The target is a DUF5988 family protein from Kitasatospora. The site under review spans its N-terminal loop, a short helix with the strand that follows, and a turn further along the chain.

Target sequence: MALDTEPNTILEGGPANGLPEHERVRFLDAEQHVLKLPRGNRYEHFRRSHRTVRHEASESRVFEWTGSTRPAE

The binder is a 124-residue nanobody with this starting sequence: QVQLQESGGGLVQAGGSLRLSCTVSGRTSSPVFAGWFRQAAGKGREFVAAMYGRSGRTYHTDSVKGRFTISKDSAKNTMYLQMNSLKPEDTAVYYCAHRDAGGTGSLWEVMANWGQGTQVTVSS

Modelled complex:
Amino acid sequence: MALDTEPNTILEGGPANGLPEHERVRFLDAEQHVLKLPRGNRYEHFRRSHRTVRHEASESRVFEWTGSTRPAE
Amino acid sequence: QVQLQESGGGLVQAGGSLRLSCTVSGRTSSPVFAGWFRQAAGKGREFVAAMYGRSGRTYHTDSVKGRFTISKDSAKNTMYLQMNSLKPEDTAVYYCAHRDAGGTGSLWEVMANWGQGTQVTVSS
């Protein structure tokens, strides 16, 4: 079974550049194209890009930062 | 329920070595993804190293790369963290953790089971 046994996603750009590895490297569903990451009183938004990178000899999809929002009023 | 038991912590002088062990017991005998985290007094818990038992792949945070090595003994259901060239900055409670299959999120968020922790104190 193709259990997702290794991290498959790396966040890049914006505030992700300051995140520790255990926050940037993630397990996401294969069909997921966006990620909304809560951080303080904001959400940081990431979108799946066309790039993959090698991380520890395995390929990961790159999700790129697209902006911040505040929680809806 | 899966249970994790750390051992091997203690007091050691800077430059010394320790080997931590994490034994996994319970209904699931083969962790999908497991790792070590640490928490220094007054700080948040940080990622140290992780491995997948099937592939043998490992990840190490930059501050320990070249000094710490994660490994396992599948016959004993035990994961190890070999810590060499220890520095006072490595002083922390070290936790092992184990991911359930199917979880999504960061390396931290996917860890479903945690040990109680073992203290490592590095004196100068």
């Amino acid at each position: 079974m193709a259990l997702d046994t290794e991290p498959n996603t790396i966040l890049e750009g914006g505030p992700a550049n300051g995140l520790p590895e255990h926050e940037r490297v993630r397990f996401l569903d294969a069909e997921q194209h966006v990620l909304k990451l809560p951080r303080g009183n904001r959400y940081e938004h990431f979108r799946r890009s066309h790039r993959t990178v090698r991380h520890e000899a395995s390929e990961s999809r790159v999700f790129e930062w697209t902006g911040s929002t505040r929680p809806a009023e | 329920q899966v249970q994790l038991q750390e051992s091997g912590g203690g007091l050691v002088q800077a430059g010394g070595s320790l080997r931590l062990s994490c034994t996994v017991s319970g209904r699931t005998s083969s962790p999908v993804f497991a790792g070590w985290f640490r928490q220094a007094a007054g700080k948040g818990r940080e990622f140290v190293a992780a491995m997948y038992g099937r592939s043998g792949r490992t990840y190490h945070t930059d501050s320990v790369k070249g000094r710490f090595t994660i490994s396992k003994d599948s016959a004993k259901n035990t994961m190890y963290l070999q810590m060499n060239s220890l520095k006072p900055e490595d002083t922390a409670v070290y936790y092992c953790a184990h991911r359930d299959a199917g979880g999504t999120g960061s390396l931290w968020e996917v860890m479903a089971n945690w040990g109680q922790g073992t203290q490592v104190t590095v004196s100068s």

Numbering runs sequentially along each chain and follows no antibody scheme. All structures and all effects on binding come from computer modelling, and none is measured.

In the starting design, the nanobody's Phe33, Arg99, Thr104, Leu107 and Val110 gather around target Phe27, while its Glu109 forms a salt bridge with target Arg26. Outside this cluster, nanobody Val32 rests on target Thr5, Phe47 on His22 and Tyr59 on His55, and Ser55 hydrogen-bonds to target Glu6. Each candidate carries one nanobody mutation and is compared with the reference, the best design so far, which is initially the starting design.

V110F, in CDR3, is predicted to destabilize the complex. Val110 lies against target Phe27, and with phenylalanine in its place the model finds no reliable binding arrangement. Aromatic rings can pair well, but this one may be too large for the space that valine occupies.

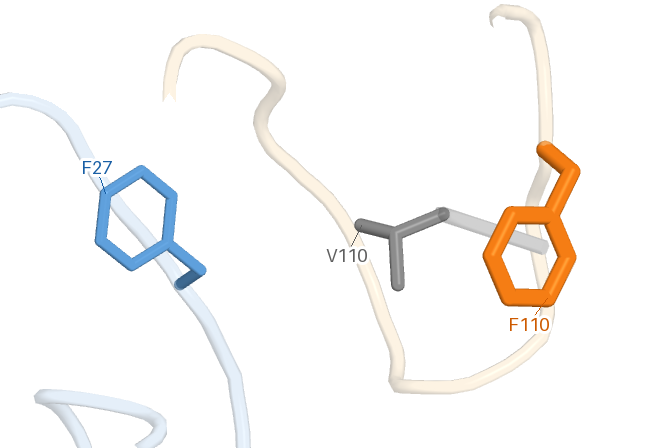
V110F beside target Phe27, with the old side chain in gray, the new one in orange and target residues in blue. Only one of the repeated predictions is pictured each time, with dashes for its possible hydrogen bonds; the text goes by what most predictions agree on, which may be fewer bonds.

With R99L, also in CDR3, predicted affinity decreases. Arg99 hydrogen-bonds to the backbone of target Asp4 and leans on target Phe27. The candidate cannot be placed with confidence, but a leucine side chain has no hydrogen-bond donor, so losing the link to the N-terminal loop is a plausible cost.

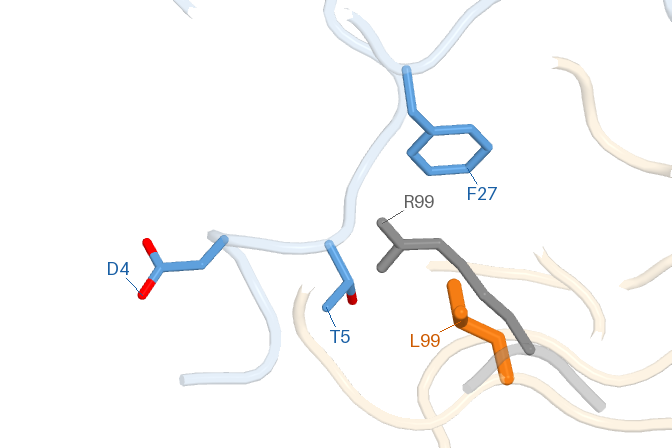
R99L with target Asp4, Thr5 and Phe27.

G105R is predicted to destabilize the complex greatly. Gly105 in CDR3 forms a main-chain hydrogen bond with the backbone of target Phe27, and the arginine candidate has no dependable pose. Such a close approach probably leaves little room for a side chain, and nearby target Arg26 could add charge repulsion.

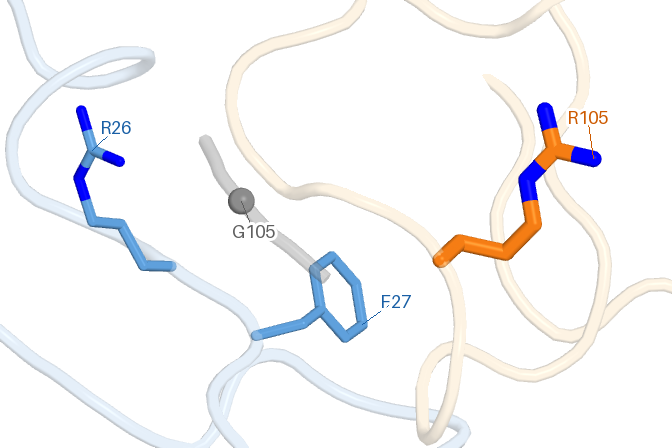
G105R laid onto the reference pose, with target Arg26 and Phe27.

Predicted affinity decreases sharply for G105V. The model no longer settles on a binding mode, so the backbone bond to target Phe27 cannot be confirmed. Valine is uncharged and branches close to the main chain, which points toward crowding or restricted backbone geometry.

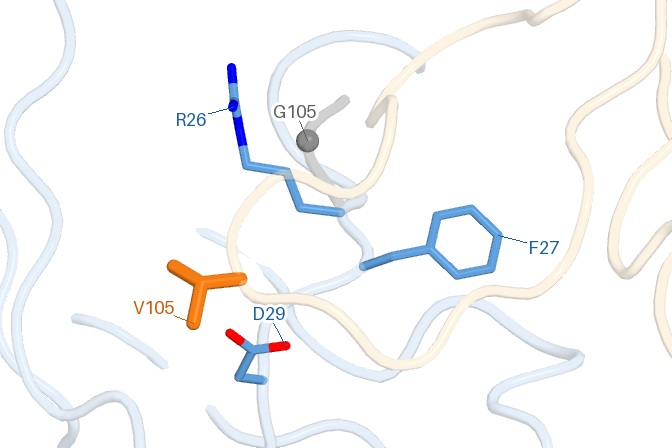
G105V superimposed on the reference pose, near target Arg26, Phe27 and Asp29.

G105M decreases predicted affinity, though less severely than arginine or valine. Its placement on the target is uncertain. Flexible, unbranched methionine might turn partly aside while still disturbing the close approach that glycine makes to target Phe27.

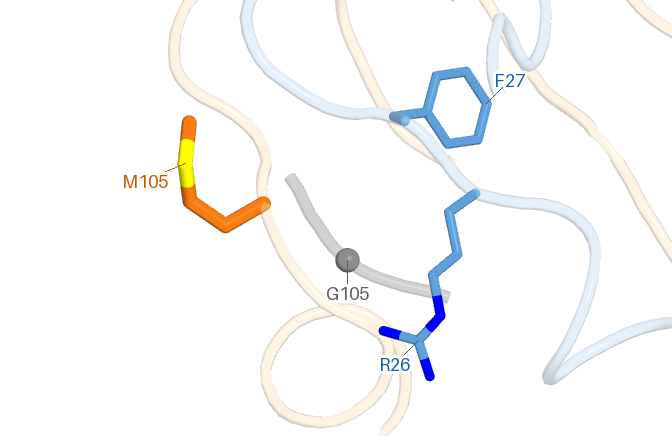
G105M overlaid on the reference pose, alongside target Arg26 and Phe27.

The R99F mutation is expected to destabilize the complex. Phenylalanine could in principle replace arginine's packing against target Phe27, but not its hydrogen bond to the target's Asp4 backbone, and no convincing pose emerges. Together with the leucine result, this suggests that hydrophobic contact alone is insufficient here.

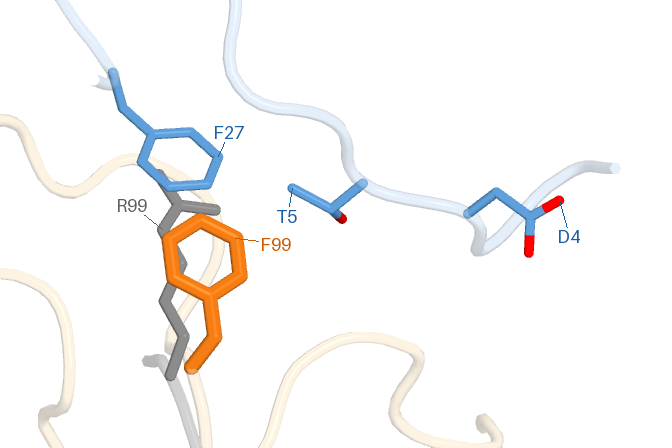
R99F shown with target Asp4, Thr5 and Phe27.

For G105D, computed affinity decreases. Aspartate offers a charge complementary to target Arg26, yet the model gives no trustworthy arrangement in which to look for a salt bridge or the original backbone bond. Both charges fare poorly here, so the likelier problem is having a side chain at all.

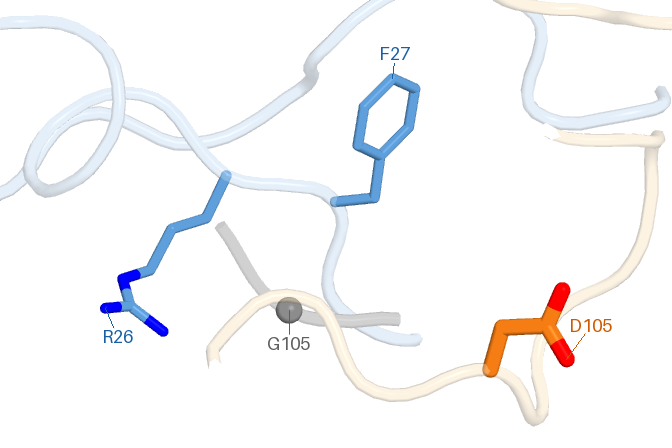
G105D placed on the reference pose, with target Arg26 and Phe27.

G105Q is predicted to destabilize the complex. Glutamine is neutral, flexible and able to form hydrogen bonds, but the candidate's contacts remain unresolved. Side-chain polarity appears to be no substitute for glycine's fit against the backbone of target Phe27.

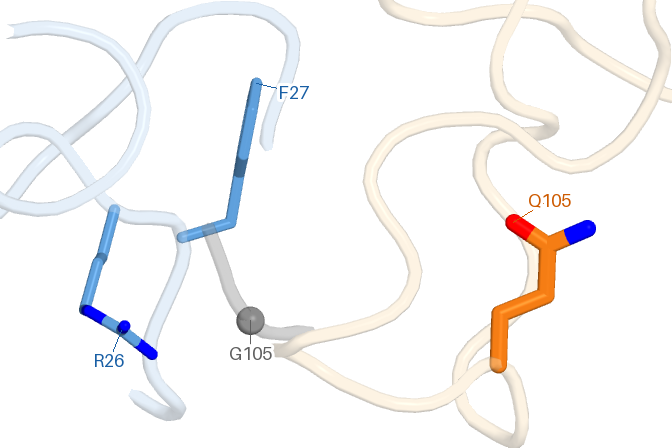
G105Q mapped onto the reference pose, next to target Arg26 and Phe27.

G105F brings a large decrease in predicted affinity. Where glycine bonds to the backbone of target Phe27, the phenylalanine candidate yields no reliable geometry. A rigid ring is presumably especially hard to accommodate where the two main chains meet, and the reference keeps Gly105.

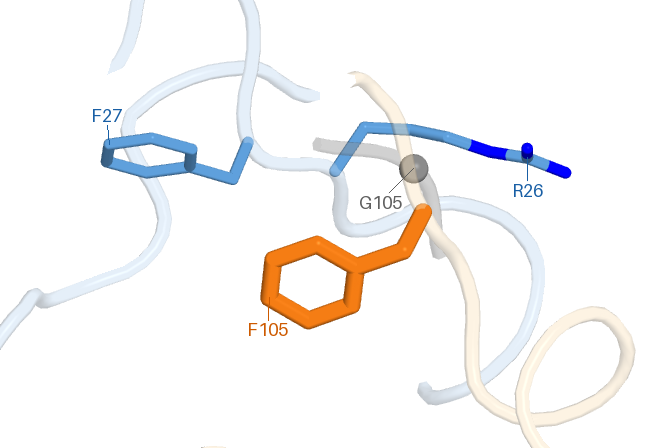
G105F with target Arg26 and Phe27.

R57N, in CDR2, leaves predicted affinity essentially unchanged. Arg57 only grazes target Glu56, whereas the shorter asparagine sits against target Ala57. Trading a marginal contact for modest packing seems to be an even exchange, and the mutation is not carried forward.

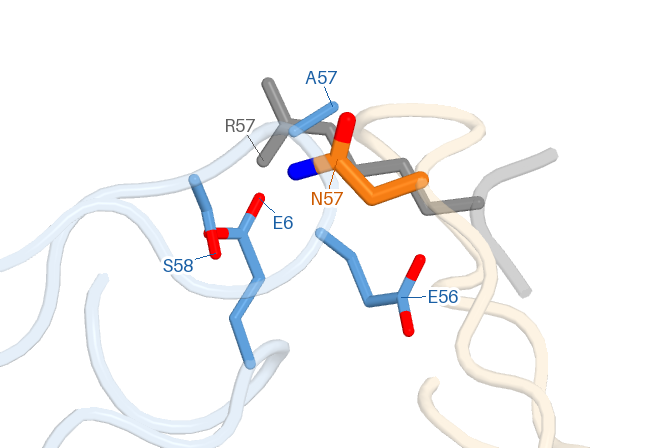
R57N among target Glu6, Glu56, Ala57 and Ser58.

L107Y, in CDR3, is predicted to destabilize the complex. Leu107 nestles among target Pro7, His22, Val25 and Phe27, and shares a backbone hydrogen bond with His22. The tyrosine candidate has no well-defined pose. This largely nonpolar patch probably suits leucine better than a longer ring with a hydroxyl to satisfy.

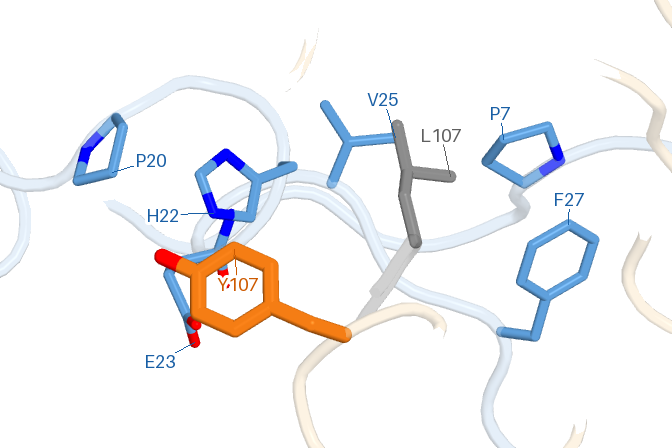
L107Y laid onto the reference pose, with target Pro7, Pro20, His22, Glu23, Val25 and Phe27.

G103A, in CDR3, is predicted to stabilize the complex. Glycine and alanine both merely brush target Phe27, so the contacts do not explain the gain. One possibility is that the added methyl group limits the loop's flexibility and favors its bound shape. This candidate becomes the reference.

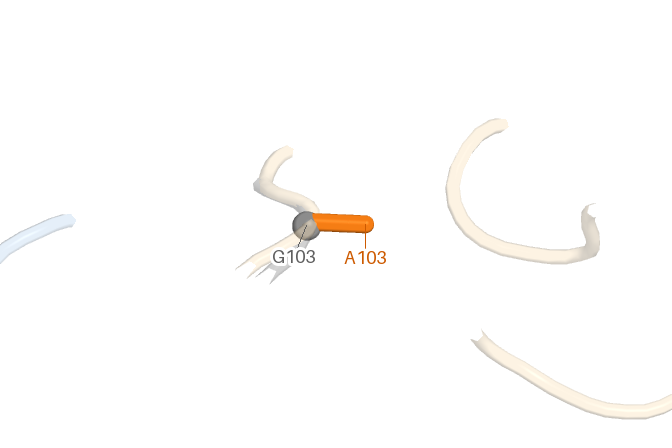
G103A, with no target residue near enough to be drawn.

With P31S, in CDR1, predicted affinity stays about level with the new reference. Pro31 has no consistent contact with the target, while serine lies against target Thr5. That small addition may be offset by the loss of proline's rigidity, or may simply count for little. Pro31 stays.

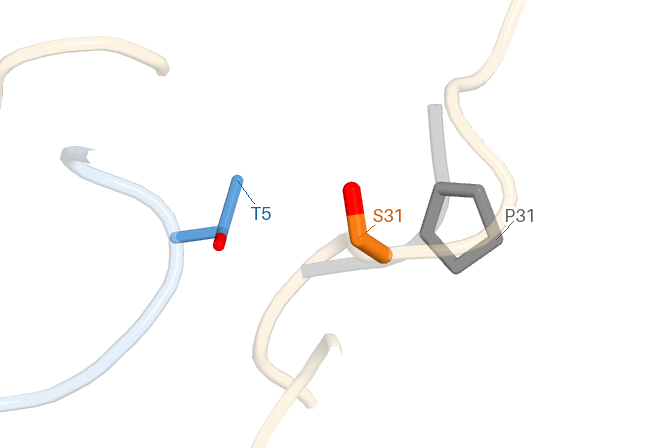
P31S near target Thr5, with the earlier binder laid onto the candidate's pose.

T104N makes no appreciable difference to predicted affinity. Asparagine preserves this CDR3 position's packing against target Phe27 and Leu28 and adds a hydrogen bond to target Asp29. The new bond may do little more than replace bonds to water, and the reference retains Thr104.

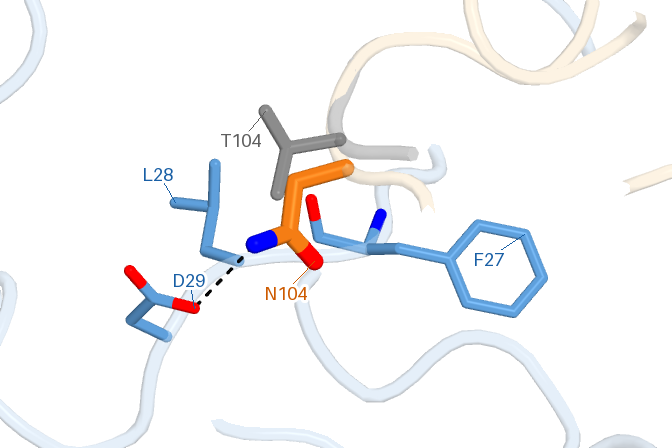
T104N with target Phe27, Leu28 and Asp29.

With Y52G, in CDR2, predicted affinity increases greatly. Tyr52 rests against target Glu6 and Pro7, whereas glycine makes only glancing contact with target Thr5 and Glu6. The gains appear in its neighbors: the backbone of nanobody Gly53 now hydrogen-bonds to the backbone of target Thr5 and to Glu6, and nanobody Arg54 packs against target Leu3. Meanwhile, nanobody Leu107 loses its backbone bond to target His22.

The likely reading is that the tyrosine ring holds CDR2 away from the target's N-terminal loop, and removing it lets the main chains meet. This candidate, which also carries G103A, becomes the reference.

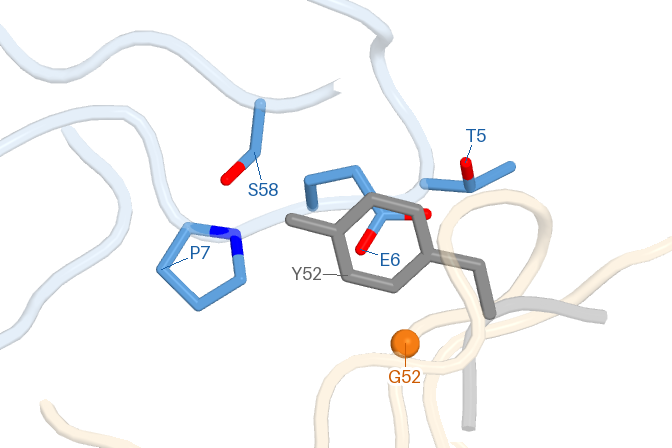
Y52G with target Thr5, Glu6, Pro7 and Ser58.

F33I, in CDR1, is predicted to destabilize the complex. Isoleucine touches target Pro7 and Phe27, just as Phe33 does in the reference, but the CDR2 contacts change. Nanobody Gly53 loses its bonds to target Thr5 and Glu6, and Arg54 leaves target Leu3, while nanobody Arg57 gains a hydrogen bond to target His55. The aromatic ring may help position the N-terminal loop for pairing with CDR2. Phe33 is kept.

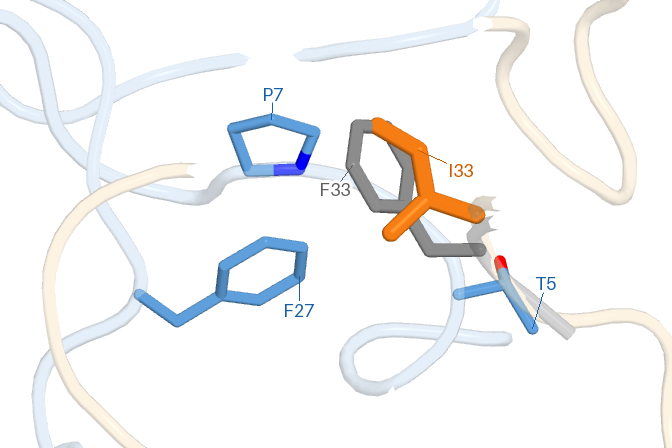
F33I beside target Thr5, Pro7 and Phe27.

Predicted affinity holds roughly steady with R54G. Arg54 lies against target Leu3 and bonds through its backbone to target Glu6. Glycine gives up the Leu3 contact but makes backbone hydrogen bonds to both Thr5 and Glu6, suggesting that this CDR2 position contributes largely through its main chain. The mutation is not adopted.

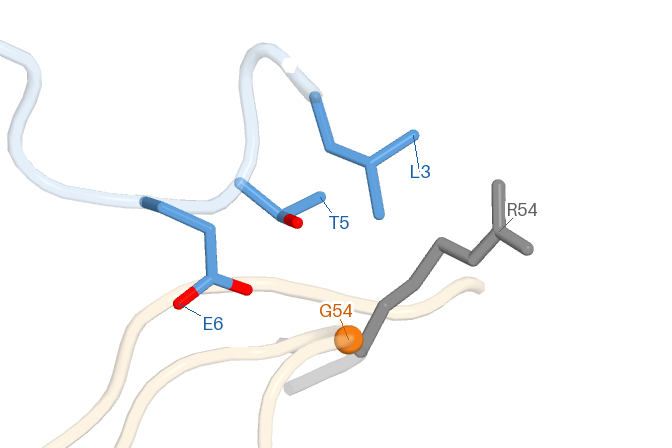
R54G with target Leu3, Thr5 and Glu6.

The best design overall is the starting nanobody with Y52G and G103A. Its predicted affinity is far higher than at the start, and its interface is modelled with confidence.

Final sequence: QVQLQESGGGLVQAGGSLRLSCTVSGRTSSPVFAGWFRQAAGKGREFVAAMGGRSGRTYHTDSVKGRFTISKDSAKNTMYLQMNSLKPEDTAVYYCAHRDAGATGSLWEVMANWGQGTQVTVSS

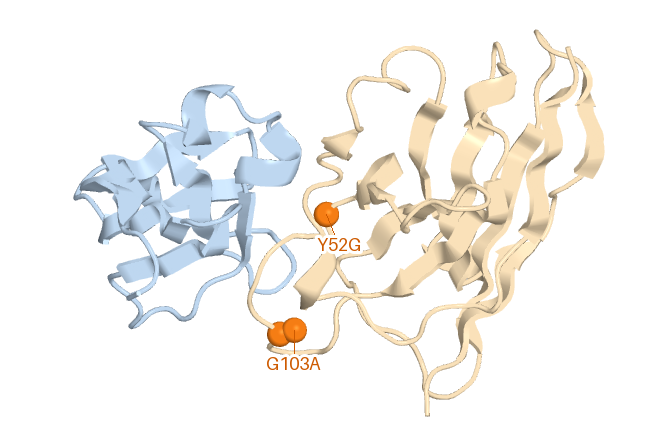
The whole final complex, with the target in pale blue, the nanobody in pale orange and the Y52G and G103A positions as orange spheres.

For this target, the predictions favor a binder that surrounds Phe27 and brings its own backbone close to both that residue and the N-terminal loop. On the nanobody, this means an aromatic Phe33, aliphatic side chains of moderate size at Leu107 and Val110, and glycine at position 105. Arg99 links the two regions, packing against target Phe27 while forming a hydrogen bond and a salt bridge with target Asp4 in the final model. Alanine is preferred to glycine at position 103, for reasons the contacts leave open.

In CDR2, the predictions favor glycine over tyrosine at position 52, apparently so that nanobody residues 53 to 55 can bond along target Thr5 and Glu6. The final model also pairs nanobody Glu109 with target Arg26 and nanobody Arg57 with target Glu21, and gains packing from the binder's Phe47 and Tyr59, though no candidate isolates these interactions. Positions 31, 54, 57 and 104 each tolerate the one substitution tried, with position 57 tested only before Y52G. The changes to avoid are a side chain at 105, larger rings at 107 or 110, a hydrophobic replacement for Arg99, and isoleucine in place of Phe33.